The target is microtubule associated protein 1 light chain 3 gamma, from Laurasiatheria.

Target sequence: MQTPQKTQSLRPFKQRKSLATRQEEVAGIRAKFPNKIPVIVERYPREKFLPPLDKTKFLVPQELTMTQFLSIIRSRLVLGASEAFYLLVNNKSLVSMSVTMAEVYRDYQDEDGFVYVTYASQEMFGCLAPGRPCRPLQ

Starting binder: EEEEEEEENSENLWVVIFIVREGGSLVRYIFDVNIEKERVFKLIVTRDGKVFRIKKKKRRLRIYLRLANQ

Predicted complex (target, then binder):
Amino acid sequence: MQTPQKTQSLRPFKQRKSLATRQEEVAGIRAKFPNKIPVIVERYPREKFLPPLDKTKFLVPQELTMTQFLSIIRSRLVLGASEAFYLLVNNKSLVSMSVTMAEVYRDYQDEDGFVYVTYASQEMFGCLAPGRPCRPLQ
Amino acid sequence: EEEEEEEENSENLWVVIFIVREGGSLVRYIFDVNIEKERVFKLIVTRDGKVFRIKKKKRRLRIYLRLANQ
Repeated sequence: MQTPQKTQSLRPFKQRKSLATRQEEVAGIRAKFPNKIPVIVERYPREKFLPPLDKTKFLVPQELTMTQFLSIIRSRLVLGASEAFYLLVNNKSLVSMSVTMAEVYRDYQDEDGFVYVTYASQEMFGCLAPGRPCRPLQ
Repeated sequence: EEEEEEEENSENLWVVIFIVREGGSLVRYIFDVNIEKERVFKLIVTRDGKVFRIKKKKRRLRIYLRLANQ
């Protein structure tokens, strides 16, 4: 449902679009690409270090692994090779990086037909030493 | 306004990913696409994990779908 008095670019996709609208978007894209998985990619809610992605809606092949998907997202964030970030499904679940998007879709698909993925920087884990993730601070 | 302008543009676009095998190599086509207008605004092609081609010129989606499906 729309935000009545404040337009927030960081509001989750589900809060910006009604269920009916989200379902229509999935139906429309699946009519053109019936074998692909529609995915919403968003910044972790409290992320302060990584830039926002320029796009929210992704359409991925079923055989794409989370490792490969992370690589594609990384390329769009313009990060150095040594910079780390993590992907979460439904804003909380770390899945094996070897799972395919088909498996993620099977296990984590939302009622609207999208899969929801968030990205979070290593800095959100609050590590004292570079390159050592601890745990999310927020 | 700044985030809303970026958000508005992204709400009209999808990033569509294709994986195809060409001559023993795994090639990924990554399109920034307006589905309703059938227009591609950006294409990145990687071969075996390495960026092979980047195009930022607006083109019709059908042109690229033929290439990706080969």

All structures and effects on binding described here are computed predictions, not measurements.

Step 1 applies S10W+L13W+W14L to the starting binder, the first reference. Binder loop residues S10 and L13 rest against target K55, while W14, on strand 1, nestles among target I29, P38, K57, F58, L59 and F114. The variant scores far below the reference. It cannot be placed reliably on the target. Leucine probably underfills the tryptophan's pocket, though the two bulky loop substitutions may also contribute.

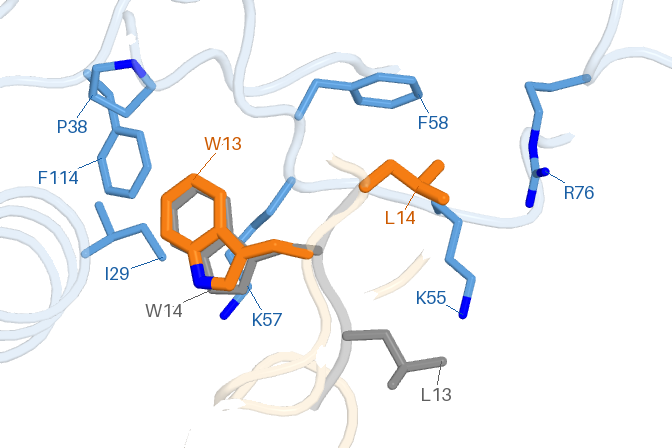
W14L and L13W near target I29, P38, K55 and F114, with old side chains gray, new ones orange and target residues blue. In every panel, a dashed line is a polar contact in that particular model; the discussion ignores those that don't recur across predictions.

Step 2 is E11N+I17G+L26Y. In the loop, E11 forms a salt bridge with target R16; I17 on strand 1 contacts target V60, P61 and I72; L26 on strand 2 grazes target Q68. The result is a predicted loss. N11 trades the salt bridge for a hydrogen bond to target K17, G17 keeps only its backbone pairing with target L59, and Y26 finds no lasting partner. Losing both a charge pair and hydrophobic contact is the likely cost.

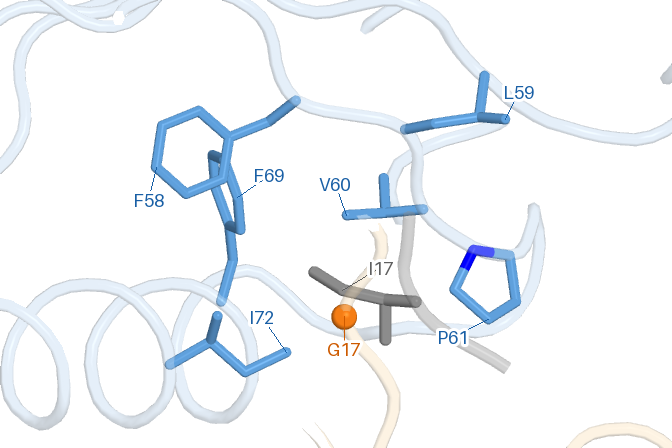
I17G beside target L59, V60, P61 and I72.

Step 3 tries L13R+I19T+D32P. L13 lies against target K55, I19 on strand 1 meets target P61, and D32 on strand 2 pairs with target K55 and R76. This is expected to be a much weaker binder. No dependable complex emerges. Proline may disrupt strand 2, and arginine may be repelled by target K55.

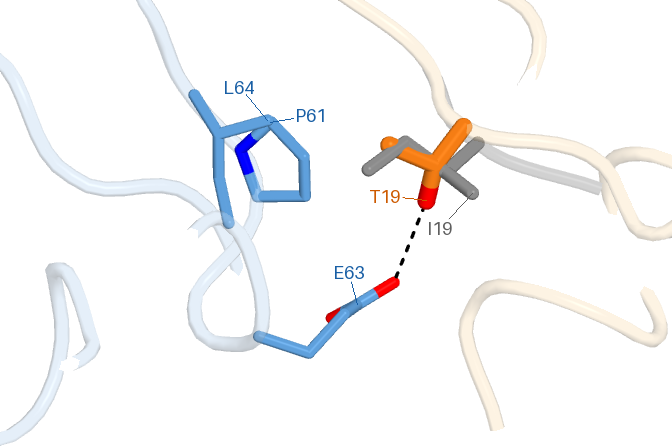
I19T near target P61, E63 and L64.

Step 4, S10P+L13V+G23D, changes three loop residues. S10 and L13 both touch target K55, whereas G23 has no regular contact. A large predicted loss follows. The binder's position is too uncertain for contacts to explain it, although proline could restrict the loop leading into strand 1.

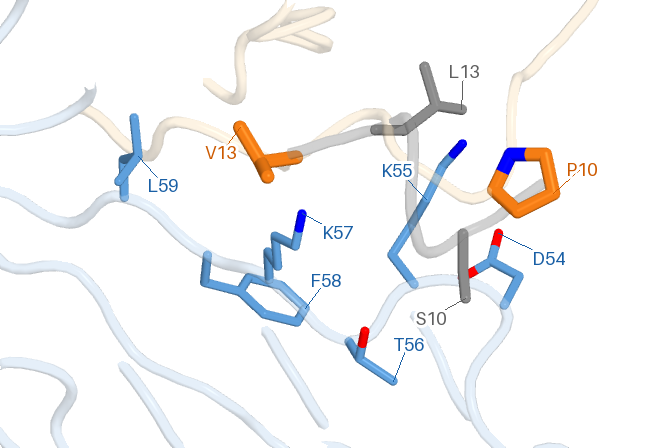
L13V and S10P alongside target residues D54 to L59.

Step 5 combines L13G+I30K+D32S. L13 contacts target K55, I30 on strand 2 covers target I72, and D32 bridges to target K55 and R76. The set is predicted to impair binding severely. The binder shifts, with G13 only brushing the target and its K30 and S32 disengaged; binder R28 also leaves target I72. Strand 2 appears to have lost its hydrophobic and charged footholds together.

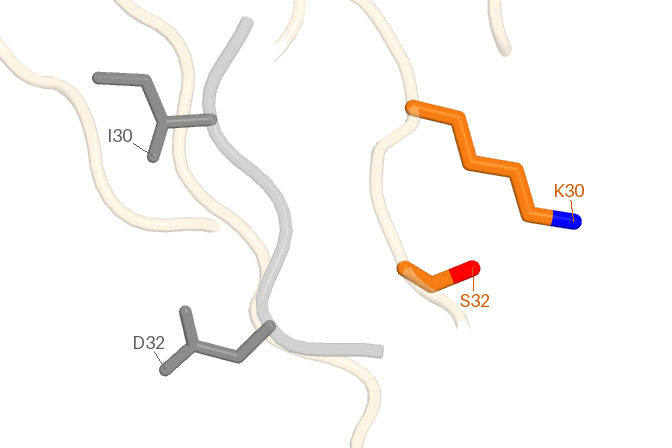
D32S and I30K, with the reference binder overlaid on the variant's pose.

Step 6 makes the single substitution S10Y, where serine sits against target K55. It scores about level with the reference and is not kept. Y10 touches the same lysine. Binder R28 gains a hydrogen bond to the backbone of target Q68, while binder D32 loses its bridge to target K55, changes that may offset each other.

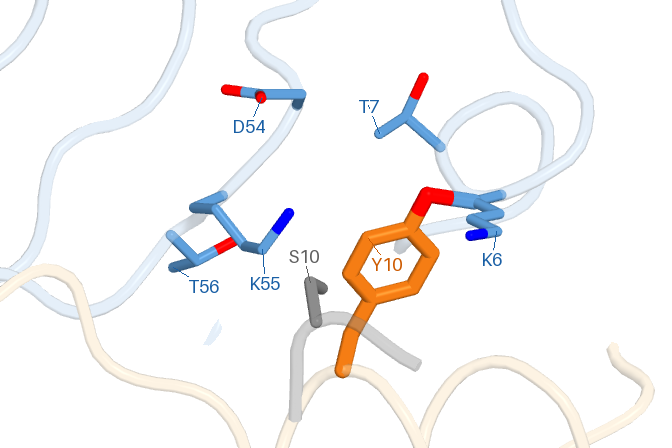
S10Y near target T7, D54 and K55.

Step 7 is E11R+L26A+D32A. E11 pairs with target R16, L26 skims target Q68, and D32 pairs with target K55 and R76. The variant scores below the reference. R11 retains a backbone hydrogen bond to target K57, A26 is out of contact, and A32 leans on target K55. The salt bridges at both formerly acidic positions are gone, suggesting that this basic surface prefers acidic partners.

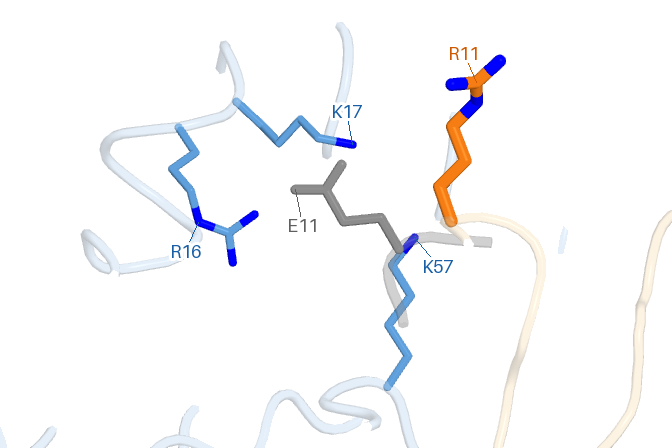
E11R beside target R16, K17 and K57.

Step 8 introduces S10Y+V15D+I30F. S10 touches target K55, V15 on strand 1 fits against target K55, F58 and R76, and I30 meets target I72. The predicted loss is large. Y10 turns to target T7 and D54, F30 stays on target I72, and D15 gains a salt bridge to target R76. Since S10Y alone is neutral, suspicion falls on the other two: a carboxylate next to target F58 may be costly to bury, or phenylalanine may fit poorly.

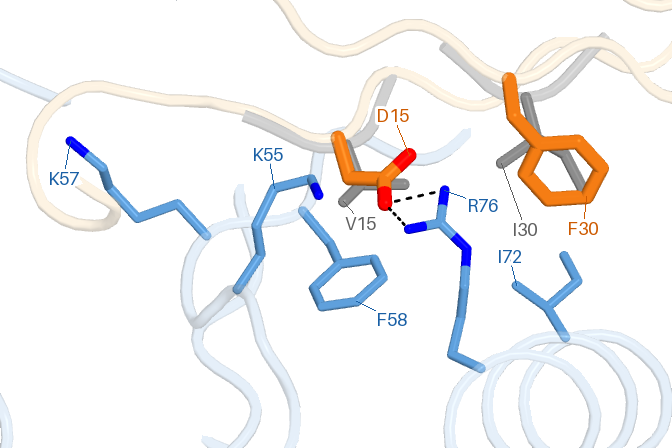
V15D and I30F with target K55, F58, I72 and R76.

Step 9 tests I17V alone, at the residue facing target V60, P61 and I72. Predicted binding is essentially unchanged, and the reference keeps isoleucine. Valine preserves those contacts and the backbone hydrogen bonds to target K36 and L59, so a slightly smaller branched side chain seems sufficient.

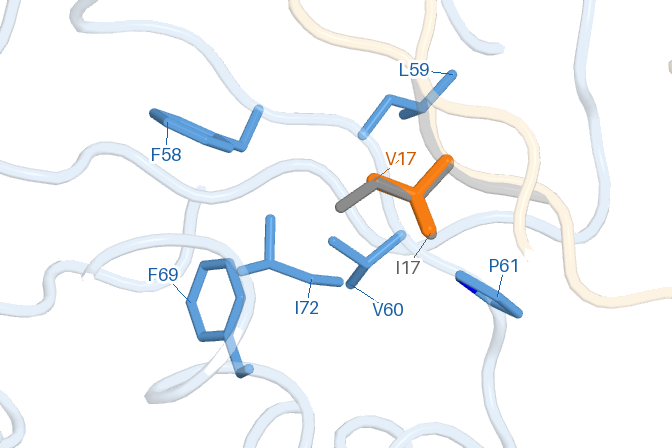
I17V facing target V60, P61 and I72.

Step 10 makes E4Y+E11W+W14L. Loop residue E4 has no consistent partner, E11 bridges to target R16, and W14 fills the pocket lined by target I29, P38 and F114. The design scores far below the reference. As in step 1, no trustworthy binding mode is found. The shared W14L points to a need for the large aromatic ring, although it is never tested alone.

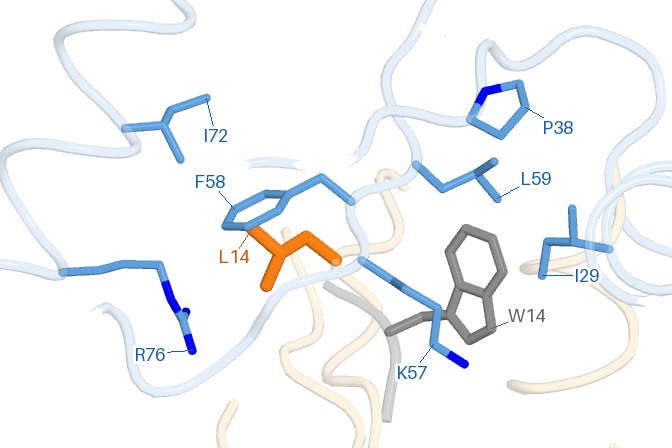
W14L near target I29, P38 and L59, with the variant overlaid on the reference pose.

Step 11 is E11D+N12D+I19V. E11 pairs with target R16, its loop neighbour N12 makes no stable contact, and I19 rests on target P61. This is a predicted gain, and the variant becomes the reference. D11 keeps the salt bridge and backbone hydrogen bond while adding contact with target K17. D12 just reaches target K57, and V19 only skims target P61 and L64. A more acidic loop plausibly suits these basic neighbours, though no substitution is isolated.

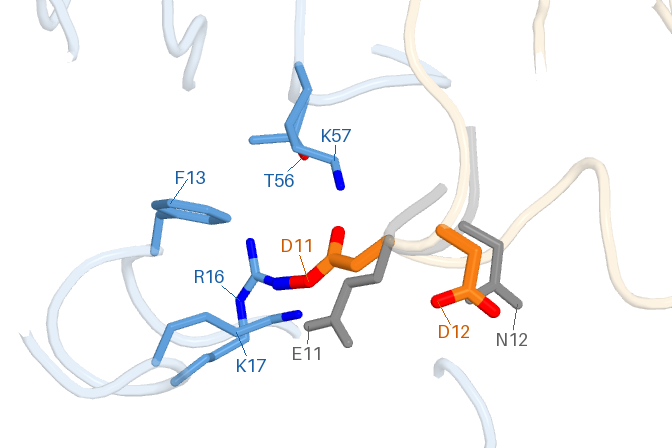
E11D and N12D near target R16, K17 and K57.

Step 12 tries V15W+I17W+E38V. V15 lies against target K55, F58 and R76, and I17 against target V60, P61 and I72; E38 on strand 3 forms a salt bridge with target K32. The variant is expected to be a far weaker binder. Its placement is unresolved. Two tryptophans may be too bulky to let strand 1 pair with the target's backbone, and valine cannot replace the charge pair.

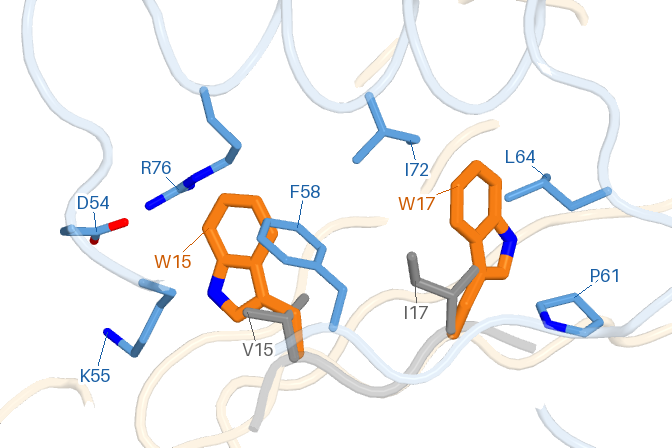
I17W and V15W among target K55, F58, P61, I72 and R76.

Step 13 brings D11W+V16R+F18Y. D11 engages target R16 and K17; on strand 1, V16 contacts target K36 and L59, and F18 contacts target F33 and K36. These are predicted to impair binding greatly. No convincing complex forms. Plausible causes are the missing acid opposite target R16 and the new positive charge near target K36.

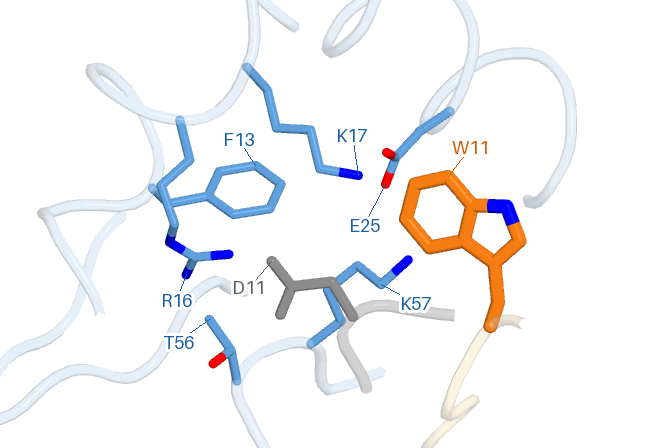
D11W near target R16, K17 and K57, with the variant overlaid on the reference pose.

Step 14 changes one residue, V16Y, where valine touches target K36 and L59. It scores below the reference. Y16 holds both contacts and reaches target F33, but binder F18 loses its contacts with target F33 and K36. The larger ring seems to crowd out its neighbour on the same face of the strand.

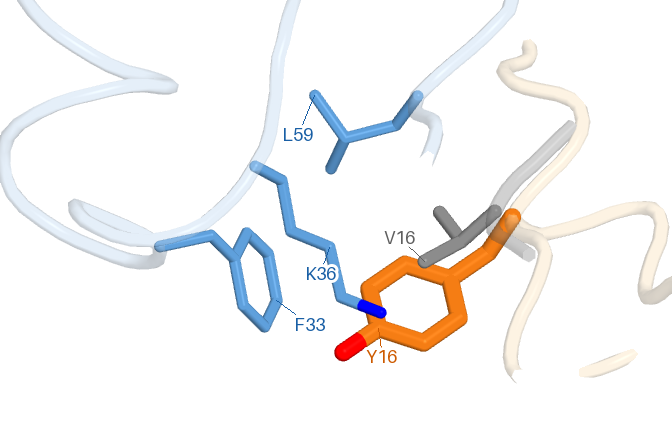
V16Y beside target F33, K36 and L59.

Step 15 is V15K, replacing the valine that sits against target K55, F58 and R76. It is predicted to improve binding and joins the reference. K15 keeps the backbone pairing, still lies along target K55 and F58, and adds a salt bridge to target D54. Binder Y64, in the helix, also meets target F33. Lysine's long aliphatic stem probably stands in for valine, with the new contacts outweighing its closeness to target R76 and the loss of binder D32's bridge to that arginine.

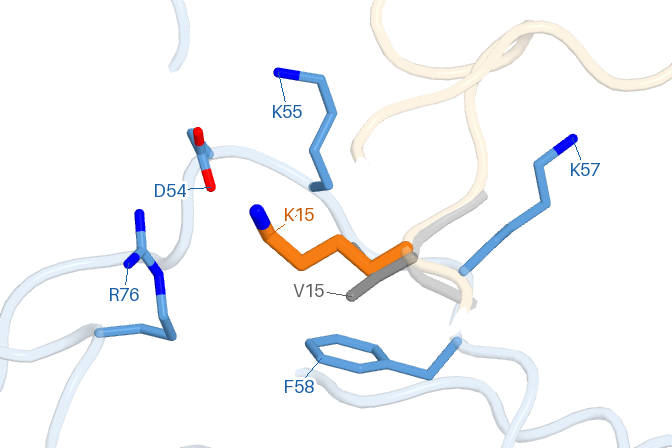
V15K with target D54, K55, F58 and R76.

Step 16 applies D11E+D12N+K15V, restoring three starting residues. D11 contacts target R16 and K17, D12 grazes target K57, and K15 pairs with target D54. The outcome is a predicted loss. E11 retains the bridge to target R16 but leaves K17, and V15 cannot pair with target D54, although binder D32 regains target R76. This agrees with steps 11 and 15 without separating their effects.

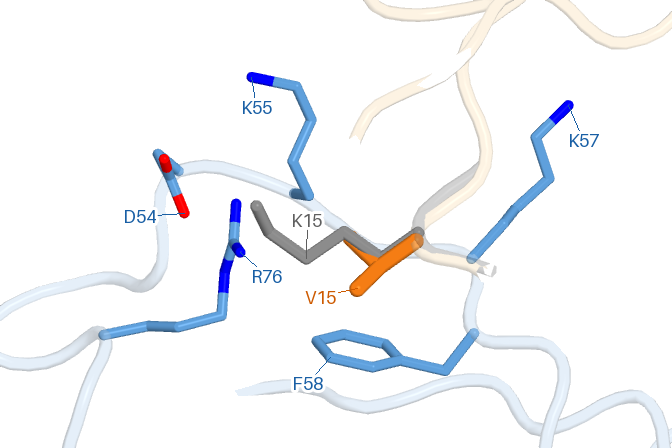
K15V near target D54, F58 and R76.

Step 17 makes L13V+K15V+L26E. L13 rests on target K55, K15 bridges to target D54, and L26 is in marginal contact with target Q68. The variant scores above the reference and replaces it. V13 still meets target K55, V15 returns to target R76, and E26 hydrogen-bonds to target Q68. Binder R28 adds a hydrogen bond to target S71, and binder D32 recovers its bridge to target R76, while binder I17 leaves target V60. Better anchoring of strand 2 may more than repay the lost lysine, but the credit cannot be divided.

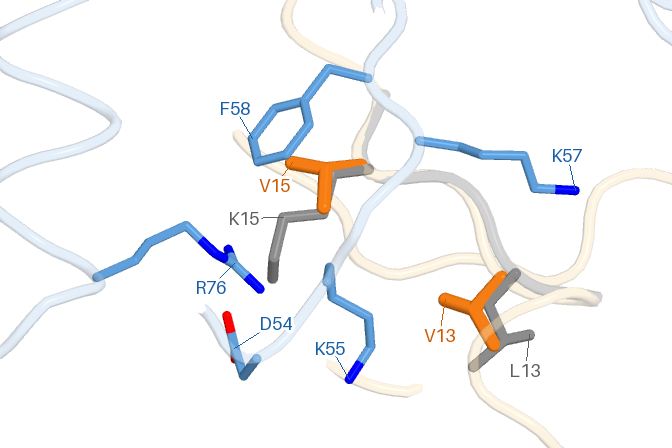
K15V and L13V beside target D54, K55, F58 and R76.

Step 18 tries I17E+E26F+K42I. I17 contacts target P61 and I72, E26 bonds to target Q68, and K42 on strand 3 sits near the like charge of target R76. A large predicted loss results. The binder moves, leaving E17 against target P61 and I72, while F26 and I42 have no lasting contacts and binder R28 loses target S71. Placing a charge on a hydrophobic patch and removing strand 2's hydrogen bonds probably outweigh any relief of repulsion.

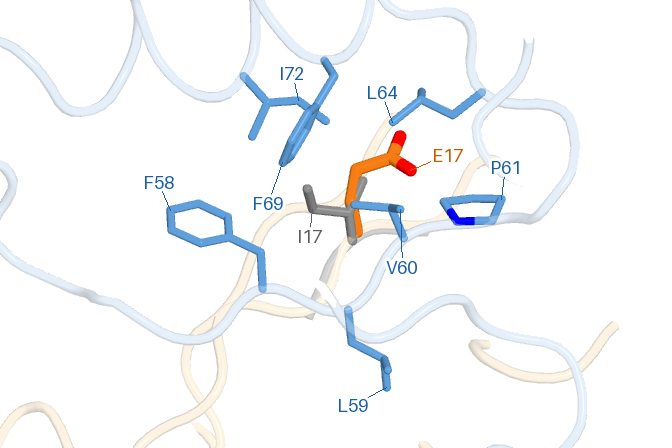
I17E among target V60, P61, F69 and I72.

Step 19 is V19I, at a valine that only brushes target P61 and L64. It scores on a par with the reference, so valine stays. I19 sits more fully on target P61, to no evident benefit. This suggests that the predicted gain in step 11 comes mainly from one or both aspartates.

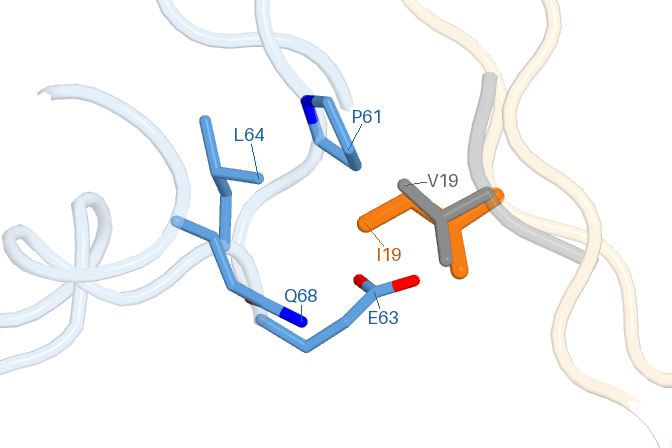
V19I near target P61, L64 and Q68.

The best design is the reference from step 17. It carries E11D+N12D+L13V+I19V+L26E, scores far above the starting binder and has a confidently predicted interface.

Final binder: EEEEEEEENSDDVWVVIFVVREGGSEVRYIFDVNIEKERVFKLIVTRDGKVFRIKKKKRRLRIYLRLANQ

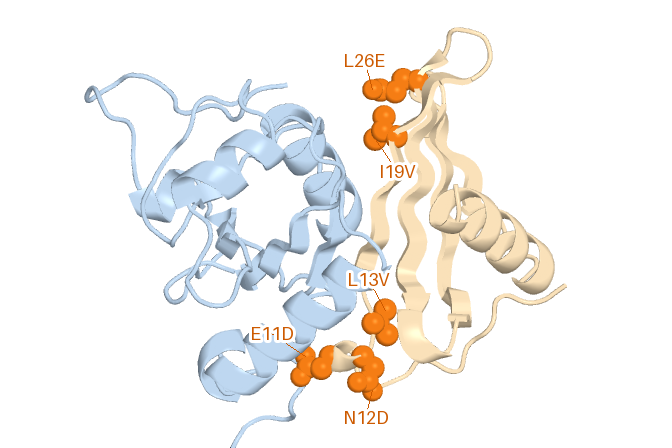
The final complex, with the target pale blue, the binder pale orange and side chains that differ from the start as orange spheres.

The predictions favor a binder whose strand 1 pairs with the backbone of target K57 and L59 and presents well-sized hydrophobic side chains. That means tryptophan at binder position 14 for the pocket around target I29, P38 and F114, a compact valine at 16 that leaves room for F18, and isoleucine or valine at 17. Position 15 takes valine, or a lysine that reaches target D54, and position 19 accepts valine or isoleucine.

Around this core, the favored designs have aspartates at binder positions 11 and 12, near target R16, K17 and K57. On strand 2, E26 and R28 hydrogen-bond to target Q68 and S71, I30 covers target I72, and D32 pairs with target R76.

The predictions disfavor tyrosine at binder position 16. On the less direct evidence of combined substitutions, they also argue against shrinking W14, putting acids or tryptophans at 15 and 17, placing glycine at 17 or proline at 10, and removing the negative charges at 11 and 32.